# Designing a minibinder against a DUF1232 protein, one mutation at a time

The target is a DUF1232 domain-containing protein from Eubacteriales, and the binder is a 90-residue minibinder.

Target sequence: MNGNYANCYSETSFWDKIRQEGKMAGETLCQKAFVLYYILERENLPESVKGEITEALGYFISPDDVIPDFVPAVGYTDDMDKIMEALKNVAEYVDEEVNQKASEMMHKVFPT

Starting binder sequence: SLFPSPRSMFALRMLRVGYYLIRGMYKKGYLSDEQARRSMIAVIHRVLRRMRDYLSRRERREAERVLERVRRAGSIEEALRIYRDFLRRQ

A model of the two together, with the target as the first chain:
Amino acid sequence: MNGNYANCYSETSFWDKIRQEGKMAGETLCQKAFVLYYILERENLPESVKGEITEALGYFISPDDVIPDFVPAVGYTDDMDKIMEALKNVAEYVDEEVNQKASEMMHKVFPT
Amino acid sequence: SLFPSPRSMFALRMLRVGYYLIRGMYKKGYLSDEQARRSMIAVIHRVLRRMRDYLSRRERREAERVLERVRRAGSIEEALRIYRDFLRRQ
């Protein structure tokens, strides 16, 4: 019985888990990207803050082949790291309005 | 698209996120015309490479055609329309 436990593991179940984890990470990444984006709508933003945000979003929407091939959906980890580092550095510019706008955009892109 | 698979829907949603970010940053003046065009190409190409198995063969071929049209568009406004219209057809 125990020797066949691995044989009971469904390949379909394995791929379903991969899809679900990638979807959640991708949606979280997108939400945080929109938070950064809506900070850019603020007036009197320091040039350094604008630079950090545009660099992080630029990595997410990268224009060239510097980004290595990754397994689909699972390969967004580096984008998350860049987005989260930028959020840490510009955290004082996150407020309720920015979060509200990001949430509204997420509902537009990911309707449920 | 009438009833895309859950995997195809996720890939298409990622393309929509890219569209809104690029359009928004371009209109705010954070991207030049060249940067915006290159970004659209990069987002579509990245989905085609990273999420190849999420898309049907037909969807992949359509995305490849859209990519070529974005490259060849005479203006960034035309490129944005091509991308948007592709998303609306899905």

Every structure and every binding effect below is computed, not measured: a model generates each interface, and scoring that interface gives the prediction.

## The site

The target offers a largely greasy surface built from helices, with Cys30, Phe34, Tyr37, Phe60, Ile61, Tyr76 and Val109 among its residues. Charged groups surround it: acidic Glu41, Asp65, Asp69 and Asp79, and basic Arg19, Lys23 and Lys108.

In the starting model, the binder's helix 1 lays Met14, Val17, Tyr20, Leu21 and Met25 against the greasy part. Tyr30 follows in a loop, and helix 2 adds Ser39, Val43 and Arg46. Each round mutates the parent, meaning the best design so far.

## Round 1: A42G

Problem: Ala42, on the binder's helix 2, rests its small methyl group against the target's Pro63. What happens when glycine removes that methyl?

Solution: The mutation is predicted to strengthen binding, and A42G joins the parent. Gly42 keeps only a slight contact with Pro63, while the binder's Arg13 gains one with Pro111. These contacts don't really explain the gain, especially as glycine usually makes a helix less stable.

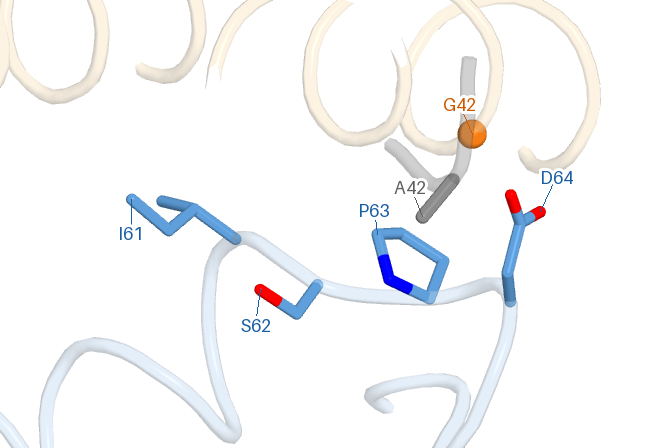
A42G beside target residues Ile61, Ser62 and Pro63, with the old side chain gray, the new one orange and the target's residues blue. The close-ups each come from a single predicted structure, whose polar contacts are dashed; the discussion ignores those that don't recur across predictions.

## Round 2: F10R

Problem: Phe10, on helix 1, touches Lys23 and Phe110 of the target. Can arginine take its place?

Solution: The calculation strongly disfavors F10R, so the parent stands. Arg10 finds no lasting partner on the target, and Val17 of the binder loses Val109. A likely reason is that a positive charge is unwelcome near Lys23, which is also positive.

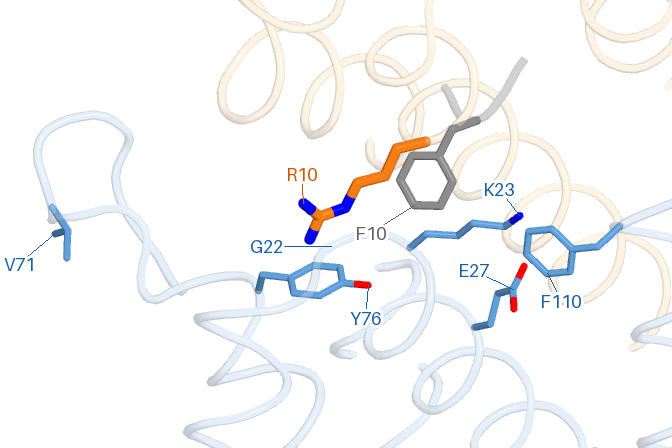
F10R near target residues Lys23, Tyr76 and Phe110.

## Round 3: Y54L

Problem: Tyr54 lies far along helix 2 and has no stable contact with the target in the current parent. Does leucine change anything there?

Solution: Predicted binding is essentially unchanged, and the parent keeps its tyrosine. Leu54 only grazes the target's Arg19. A side chain that contributes little contact is probably cheap to replace.

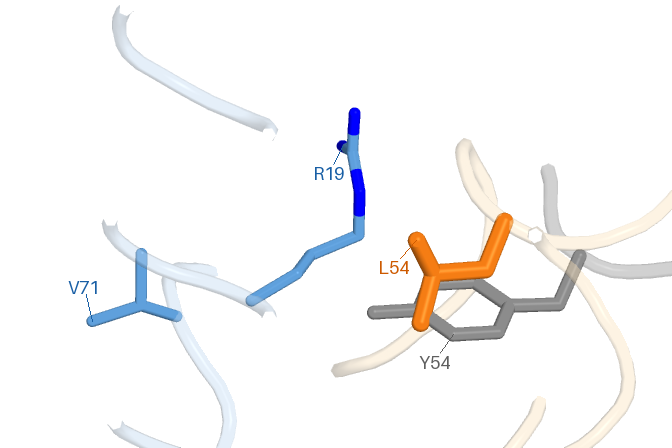
Y54L near target residues Arg19 and Val71.

## Round 4: V17M and Y20A

Problem: Two helix 1 residues change together. Val17 sits among Cys30, Phe34, Phe60, Val109 and Phe110, and Tyr20 covers Phe34, Met105, Lys108 and Val109. How does the site take a longer residue at 17 and a much smaller one at 20?

Solution: This pair is predicted to weaken binding severely, and neither mutation is kept. The model can't place Met17 or Ala20 reliably. Losing the large aromatic ring of Tyr20 may matter, but the round can't separate the two changes.

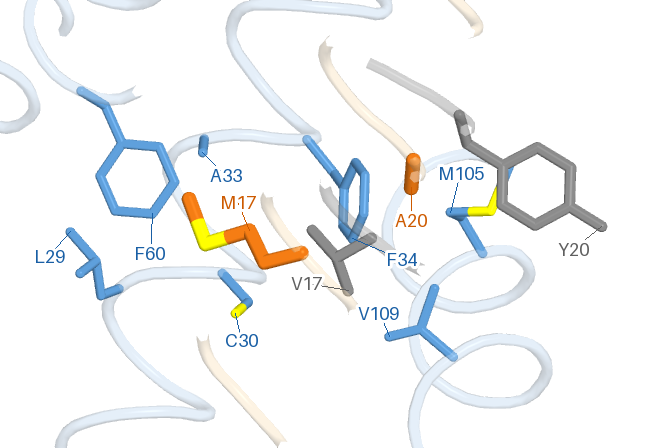
V17M and Y20A near target residues Cys30, Phe34, Phe60, Met105 and Val109.

## Round 5: Y30R

Problem: Tyr30, in the loop after helix 1, spreads over the target's Leu40, Lys50 and Thr54. Would arginine serve as well?

Solution: Y30R is disfavored by a wide margin, and the parent is unchanged. No dependable position emerges for Arg30. Plausibly, a charged chain is a poor substitute for an aromatic ring beside Leu40, with Lys50 adding like charge.

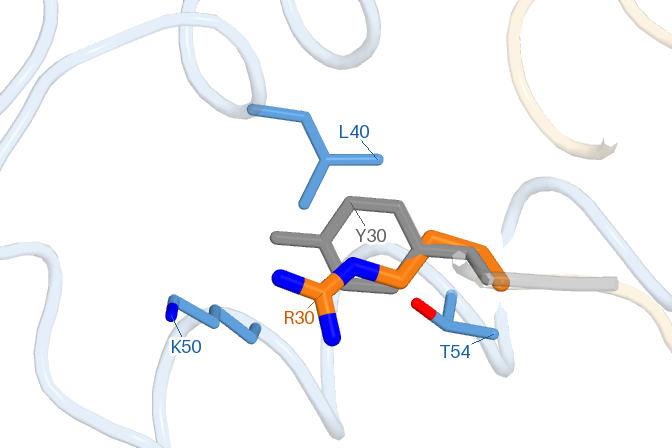
Y30R near target residues Leu40, Lys50 and Thr54.

## Round 6: S39T

Problem: On helix 2, the side chain of Ser39 hydrogen-bonds to the backbone of the target's Ile61 and also touches that residue. Threonine keeps the hydroxyl and adds a methyl. Is that an even trade?

Solution: S39T is predicted to weaken binding, so serine stays. Thr39 still touches Ile61, but the hydrogen bond is gone. The binder's Arg46 picks up one to the backbone of Ser62, apparently without making up the difference. The extra bulk may be what disturbs the original bond.

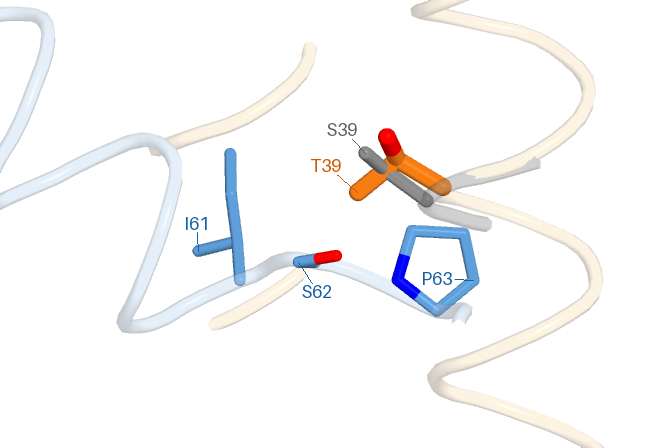
S39T near target residues Ile61, Ser62 and Pro63.

## Round 7: M14R

Problem: Met14, in the middle of helix 1's contact face, reaches Cys30 and Phe70 of the target. What does arginine do here?

Solution: The calculation comes down heavily against M14R, which is dropped. Arg14 has no well-defined place in the model. The likely cost is putting a charge where the surroundings are mostly greasy.

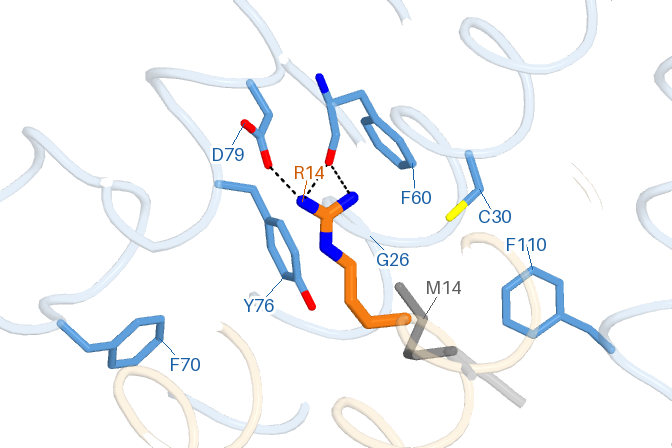
M14R near target residues Cys30, Phe60, Phe70 and Tyr76.

## Round 8: R13T and L21K

Problem: Two more helix 1 positions change at once. Arg13 lies along Phe110 and Pro111, while Leu21 is surrounded by Phe34, Tyr37, Phe60 and Ile61. Can the interface accept a shorter residue at 13 and a charged one at 21?

Solution: Together they are predicted to weaken binding by a large amount, and the parent remains. Neither new side chain is placed with confidence. Lysine among so many greasy residues is a reasonable suspect, though the blame can't be divided.

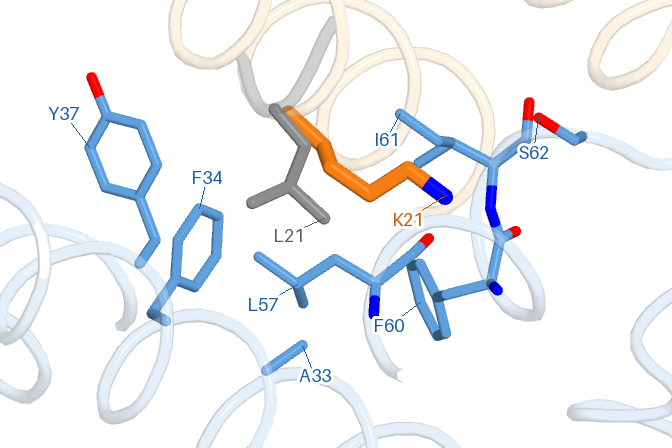
L21K, laid onto the earlier design's pose, near target residues Phe34, Tyr37, Phe60 and Ile61.

## Round 9: G18Q

Problem: Gly18, on helix 1, has no stable contact with the target. What could glutamine do from this position?

Solution: G18Q is favored by the calculation and enters the parent. The side chain of Gln18 hydrogen-bonds to the backbone of Phe60 and rests against that residue. A polar side chain able to reach this backbone probably accounts for the gain, even though Arg13 loses Pro111.

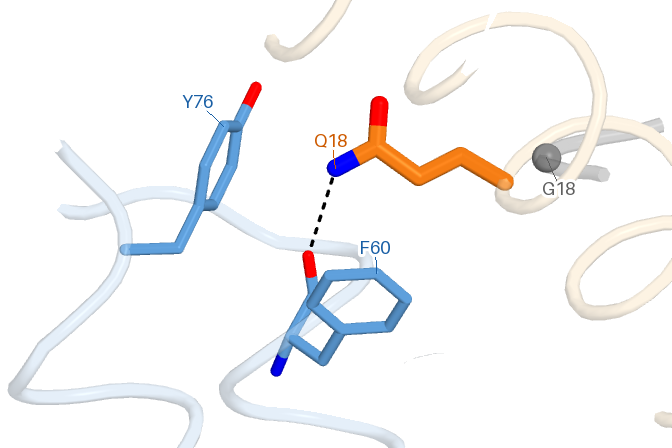
G18Q near target residues Phe60 and Tyr76.

## Round 10: G24S

Problem: Gly24, further along helix 1, comes only lightly against the target's Tyr37. Is there room for serine?

Solution: G24S is predicted to weaken binding greatly, and glycine stays. Ser24 actually touches Tyr37 more fully than glycine did, so more contact isn't better here. Crowding against the ring is a possible cause.

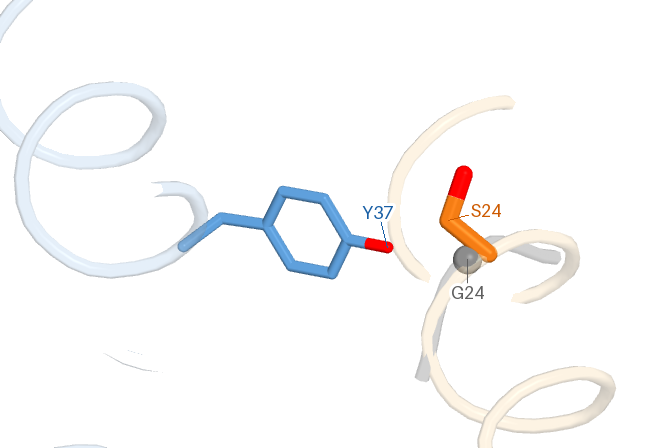
G24S near target residue Tyr37.

## Round 11: R16E and K28R

Problem: Both mutations fall on helix 1. Arg16 touches Val109, and Lys28 touches Tyr37 while forming a salt bridge with Glu41. What follows from reversing the charge at 16 and exchanging one positive residue for another at 28?

Solution: The pair is predicted to strengthen binding, and both mutations are carried forward. Glu16 still meets Val109, and Arg28 lies against Tyr37 and Glu41. Elsewhere, Tyr20 gains a hydrogen bond to Lys108, and Arg46 a salt bridge with Asp65. Arg28 keeps a positive charge near Glu41, but the contacts don't show which mutation helps.

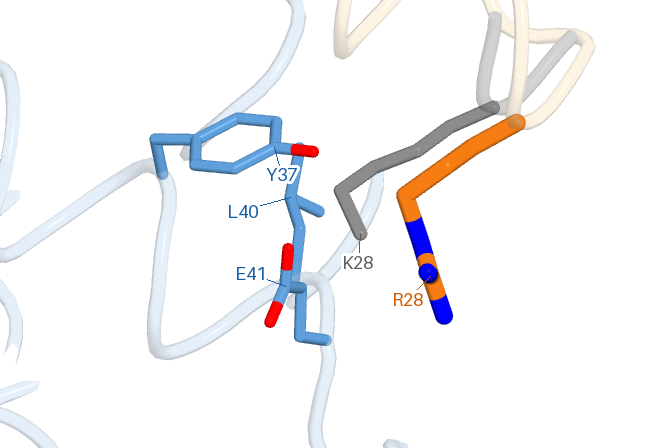
K28R near target residues Tyr37, Leu40 and Glu41.

## Round 12: Q18G

Problem: Gln18 now holds the backbone of Phe60 through a hydrogen bond and touches the residue itself. With positions 16 and 28 changed, does a return to glycine matter?

Solution: Q18G is predicted to weaken binding, so glutamine is retained. Gly18 has no lasting contact with the target. The result mirrors round 9 and supports the inference that the glutamine's own contacts are useful.

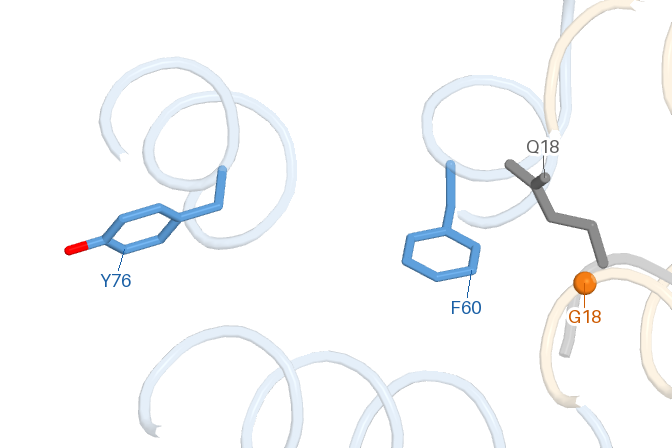
Q18G near target residues Phe60 and Tyr76.

## Round 13: G24A

Problem: Gly24 still only brushes Tyr37. Alanine adds a single methyl, less than serine does. Is that small enough?

Solution: The calculation disfavors G24A, though less severely than it did G24S. Glycine remains. Ala24 presses on Tyr37, while Tyr20 loses its hydrogen bond to Lys108 and Arg13 loses Pro111. Both substitutions at 24 fit the idea of too little space.

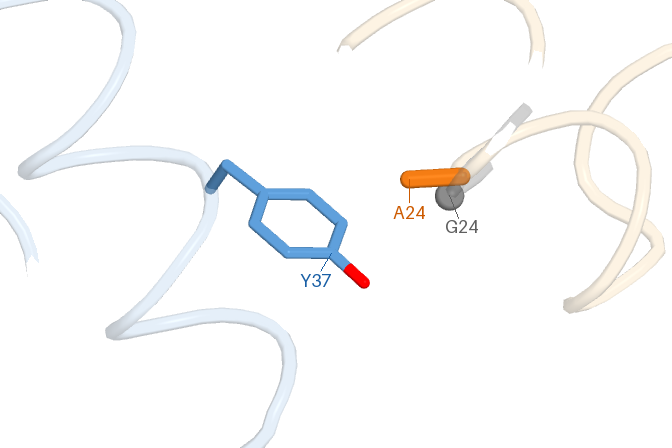
G24A near target residue Tyr37.

## Round 14: Y30R

Problem: Tyr30 again covers Leu40, Lys50 and Thr54, but the parent around it has changed since arginine was first tried. Does Y30R fare differently now?

Solution: It is again predicted to weaken binding by a wide margin, and tyrosine stays. This time Arg30 is placed: it forms a salt bridge with Glu47, hydrogen-bonds to Thr54 and touches Lys50. Contact with Leu40 is lost, and the new polar links don't seem to replace what the aromatic ring provides.

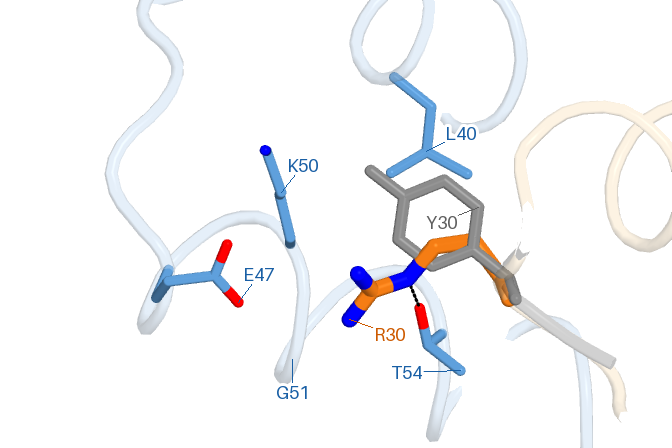
Y30R near target residues Leu40, Glu47, Lys50 and Thr54.

## Round 15: E16Y and Y30S

Problem: Glu16 touches Val109, and Tyr30 covers Leu40, Lys50 and Thr54. What if 16 becomes aromatic and 30 becomes small and polar?

Solution: The calculation strongly disfavors the pair, and the parent holds. Tyr16 makes only faint contact with Val109, and Ser30 with Thr54. Serine is probably too small to cover what tyrosine covered, but E16Y may share the cost.

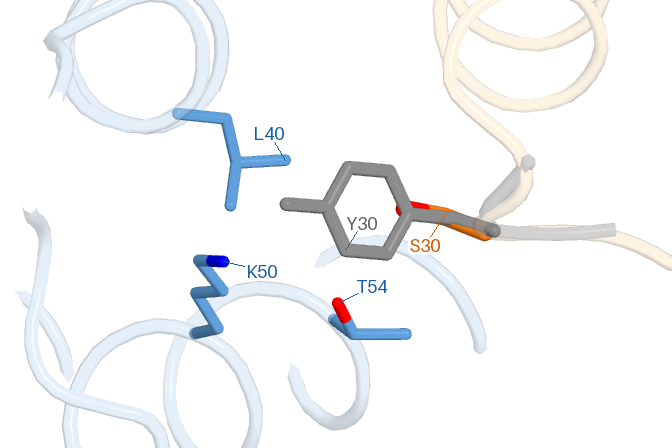
Y30S near target residues Leu40, Lys50 and Thr54.

## Round 16: R13A

Problem: Arg13 stretches over Val109, Phe110 and Pro111. How much depends on its length?

Solution: R13A is predicted to weaken binding, and arginine stays. Ala13 keeps Phe110 but loses Val109 and Pro111, which fits a side chain too short to span all three.

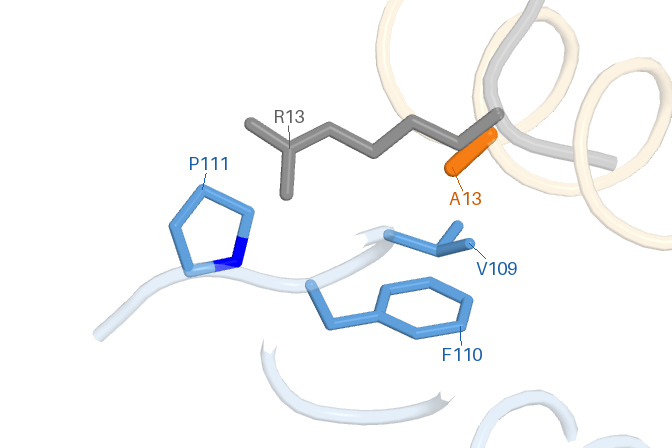
R13A near target residues Val109, Phe110 and Pro111.

## Round 17: R7L and Q18E

Problem: Arg7, near the start of helix 1, touches Pro72. Gln18 has its hydrogen bond to the backbone of Phe60. What becomes of them as leucine and glutamate?

Solution: This double mutation is predicted to weaken binding severely, and neither part is kept. Leu7 has no stable contact. Glu18 still touches Phe60 but lacks the hydrogen bond, a plausible part of the loss, although R7L can't be ruled out.

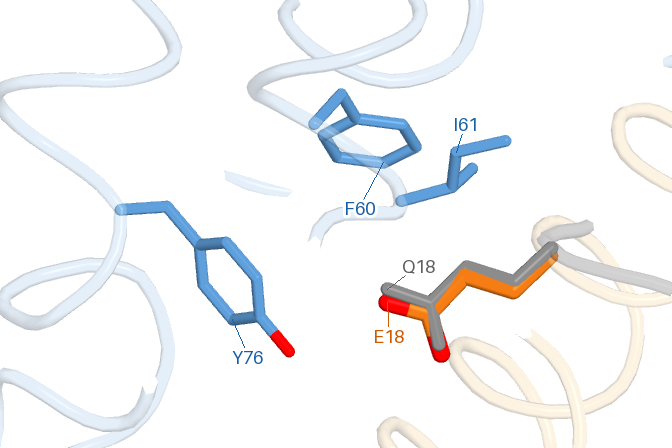
Q18E near target residues Phe60, Ile61 and Tyr76.

## Round 18: R46E

Problem: On helix 2, Arg46 forms a salt bridge with the target's Asp65. What does a negative residue do in its place?

Solution: R46E is disfavored by a large margin, so arginine stays. Glu46 rests on Pro63 and Val66 instead, and Ser39 loses its hydrogen bond to Ile61. Swapping attraction to Asp65 for repulsion is the likely reason.

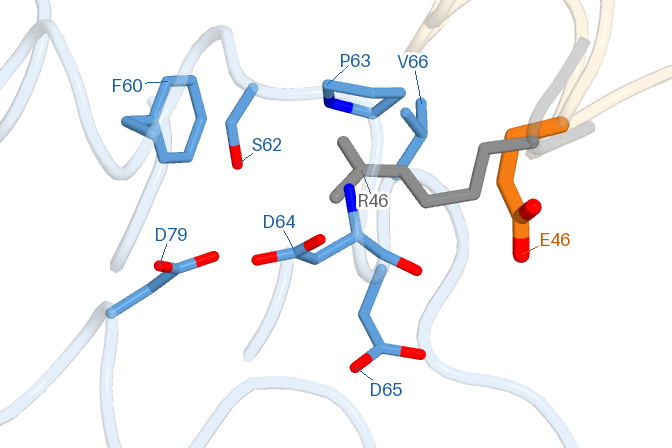
R46E near target residues Pro63, Asp65, Val66 and Asp79.

## Round 19: R7I and S39N

Problem: Arg7 touches Pro72, and Ser39 both touches Ile61 and hydrogen-bonds to its backbone. Can isoleucine and asparagine replace them?

Solution: Together they are predicted to weaken binding, and the parent is unchanged. Ile7 shifts to Arg19, while Asn39 keeps Ile61 without the hydrogen bond. That missing bond may contribute, as with S39T, but R7I is not tested separately.

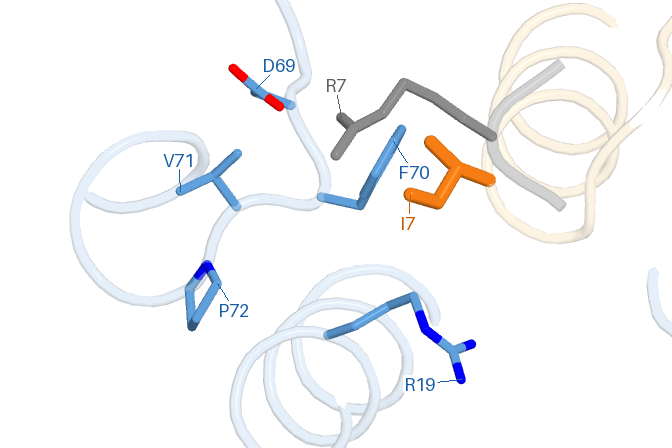
R7I near target residues Arg19, Phe70, Val71 and Pro72.

## The final design

The best design is the parent that emerges from round 11, carrying A42G, G18Q, R16E and K28R. It is predicted to bind far more strongly than the starting design.

Final binder sequence: SLFPSPRSMFALRMLEVQYYLIRGMYKRGYLSDEQARRSMIGVIHRVLRRMRDYLSRRERREAERVLERVRRAGSIEEALRIYRDFLRRQ

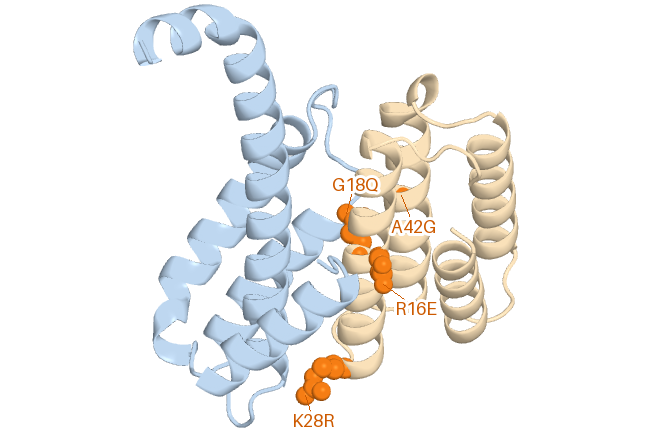
The whole final complex, with the target pale blue, the binder pale orange and the side chains that differ from the start shown as orange spheres.

## What this target wants from a binder

The predictions favor a greasy, closely fitted helix 1. Phe10 and Met14 should not become arginine. Val17, Tyr20 and Leu21 also face the greasy surface, but were changed only in pairs, so their separate worth is less certain. Arg13 earns its place by length, reaching Val109, Phe110 and Pro111.

Position 18 favors glutamine, whose side chain can bond to the backbone of Phe60; glycine is predicted to be weaker in two different parents. Position 24 favors glycine, since even one added methyl is disfavored. Position 30 calls for tyrosine: arginine fails twice in the calculation, even with new polar contacts, and serine fares badly alongside E16Y.

On helix 2, serine suits position 39, where its hydrogen bond to Ile61 is easily lost. Position 46 needs a positive side chain facing Asp65. Glycine is preferred over alanine at 42 for reasons the contacts leave open. Glu16 and Arg28 help as a pair, with their shares unknown.

What to avoid, then, is charge in the greasy center, acid facing the target's acids, and bulk where the helices sit close. Contact alone is a poor guide: at position 24, more of it comes with weaker predicted binding.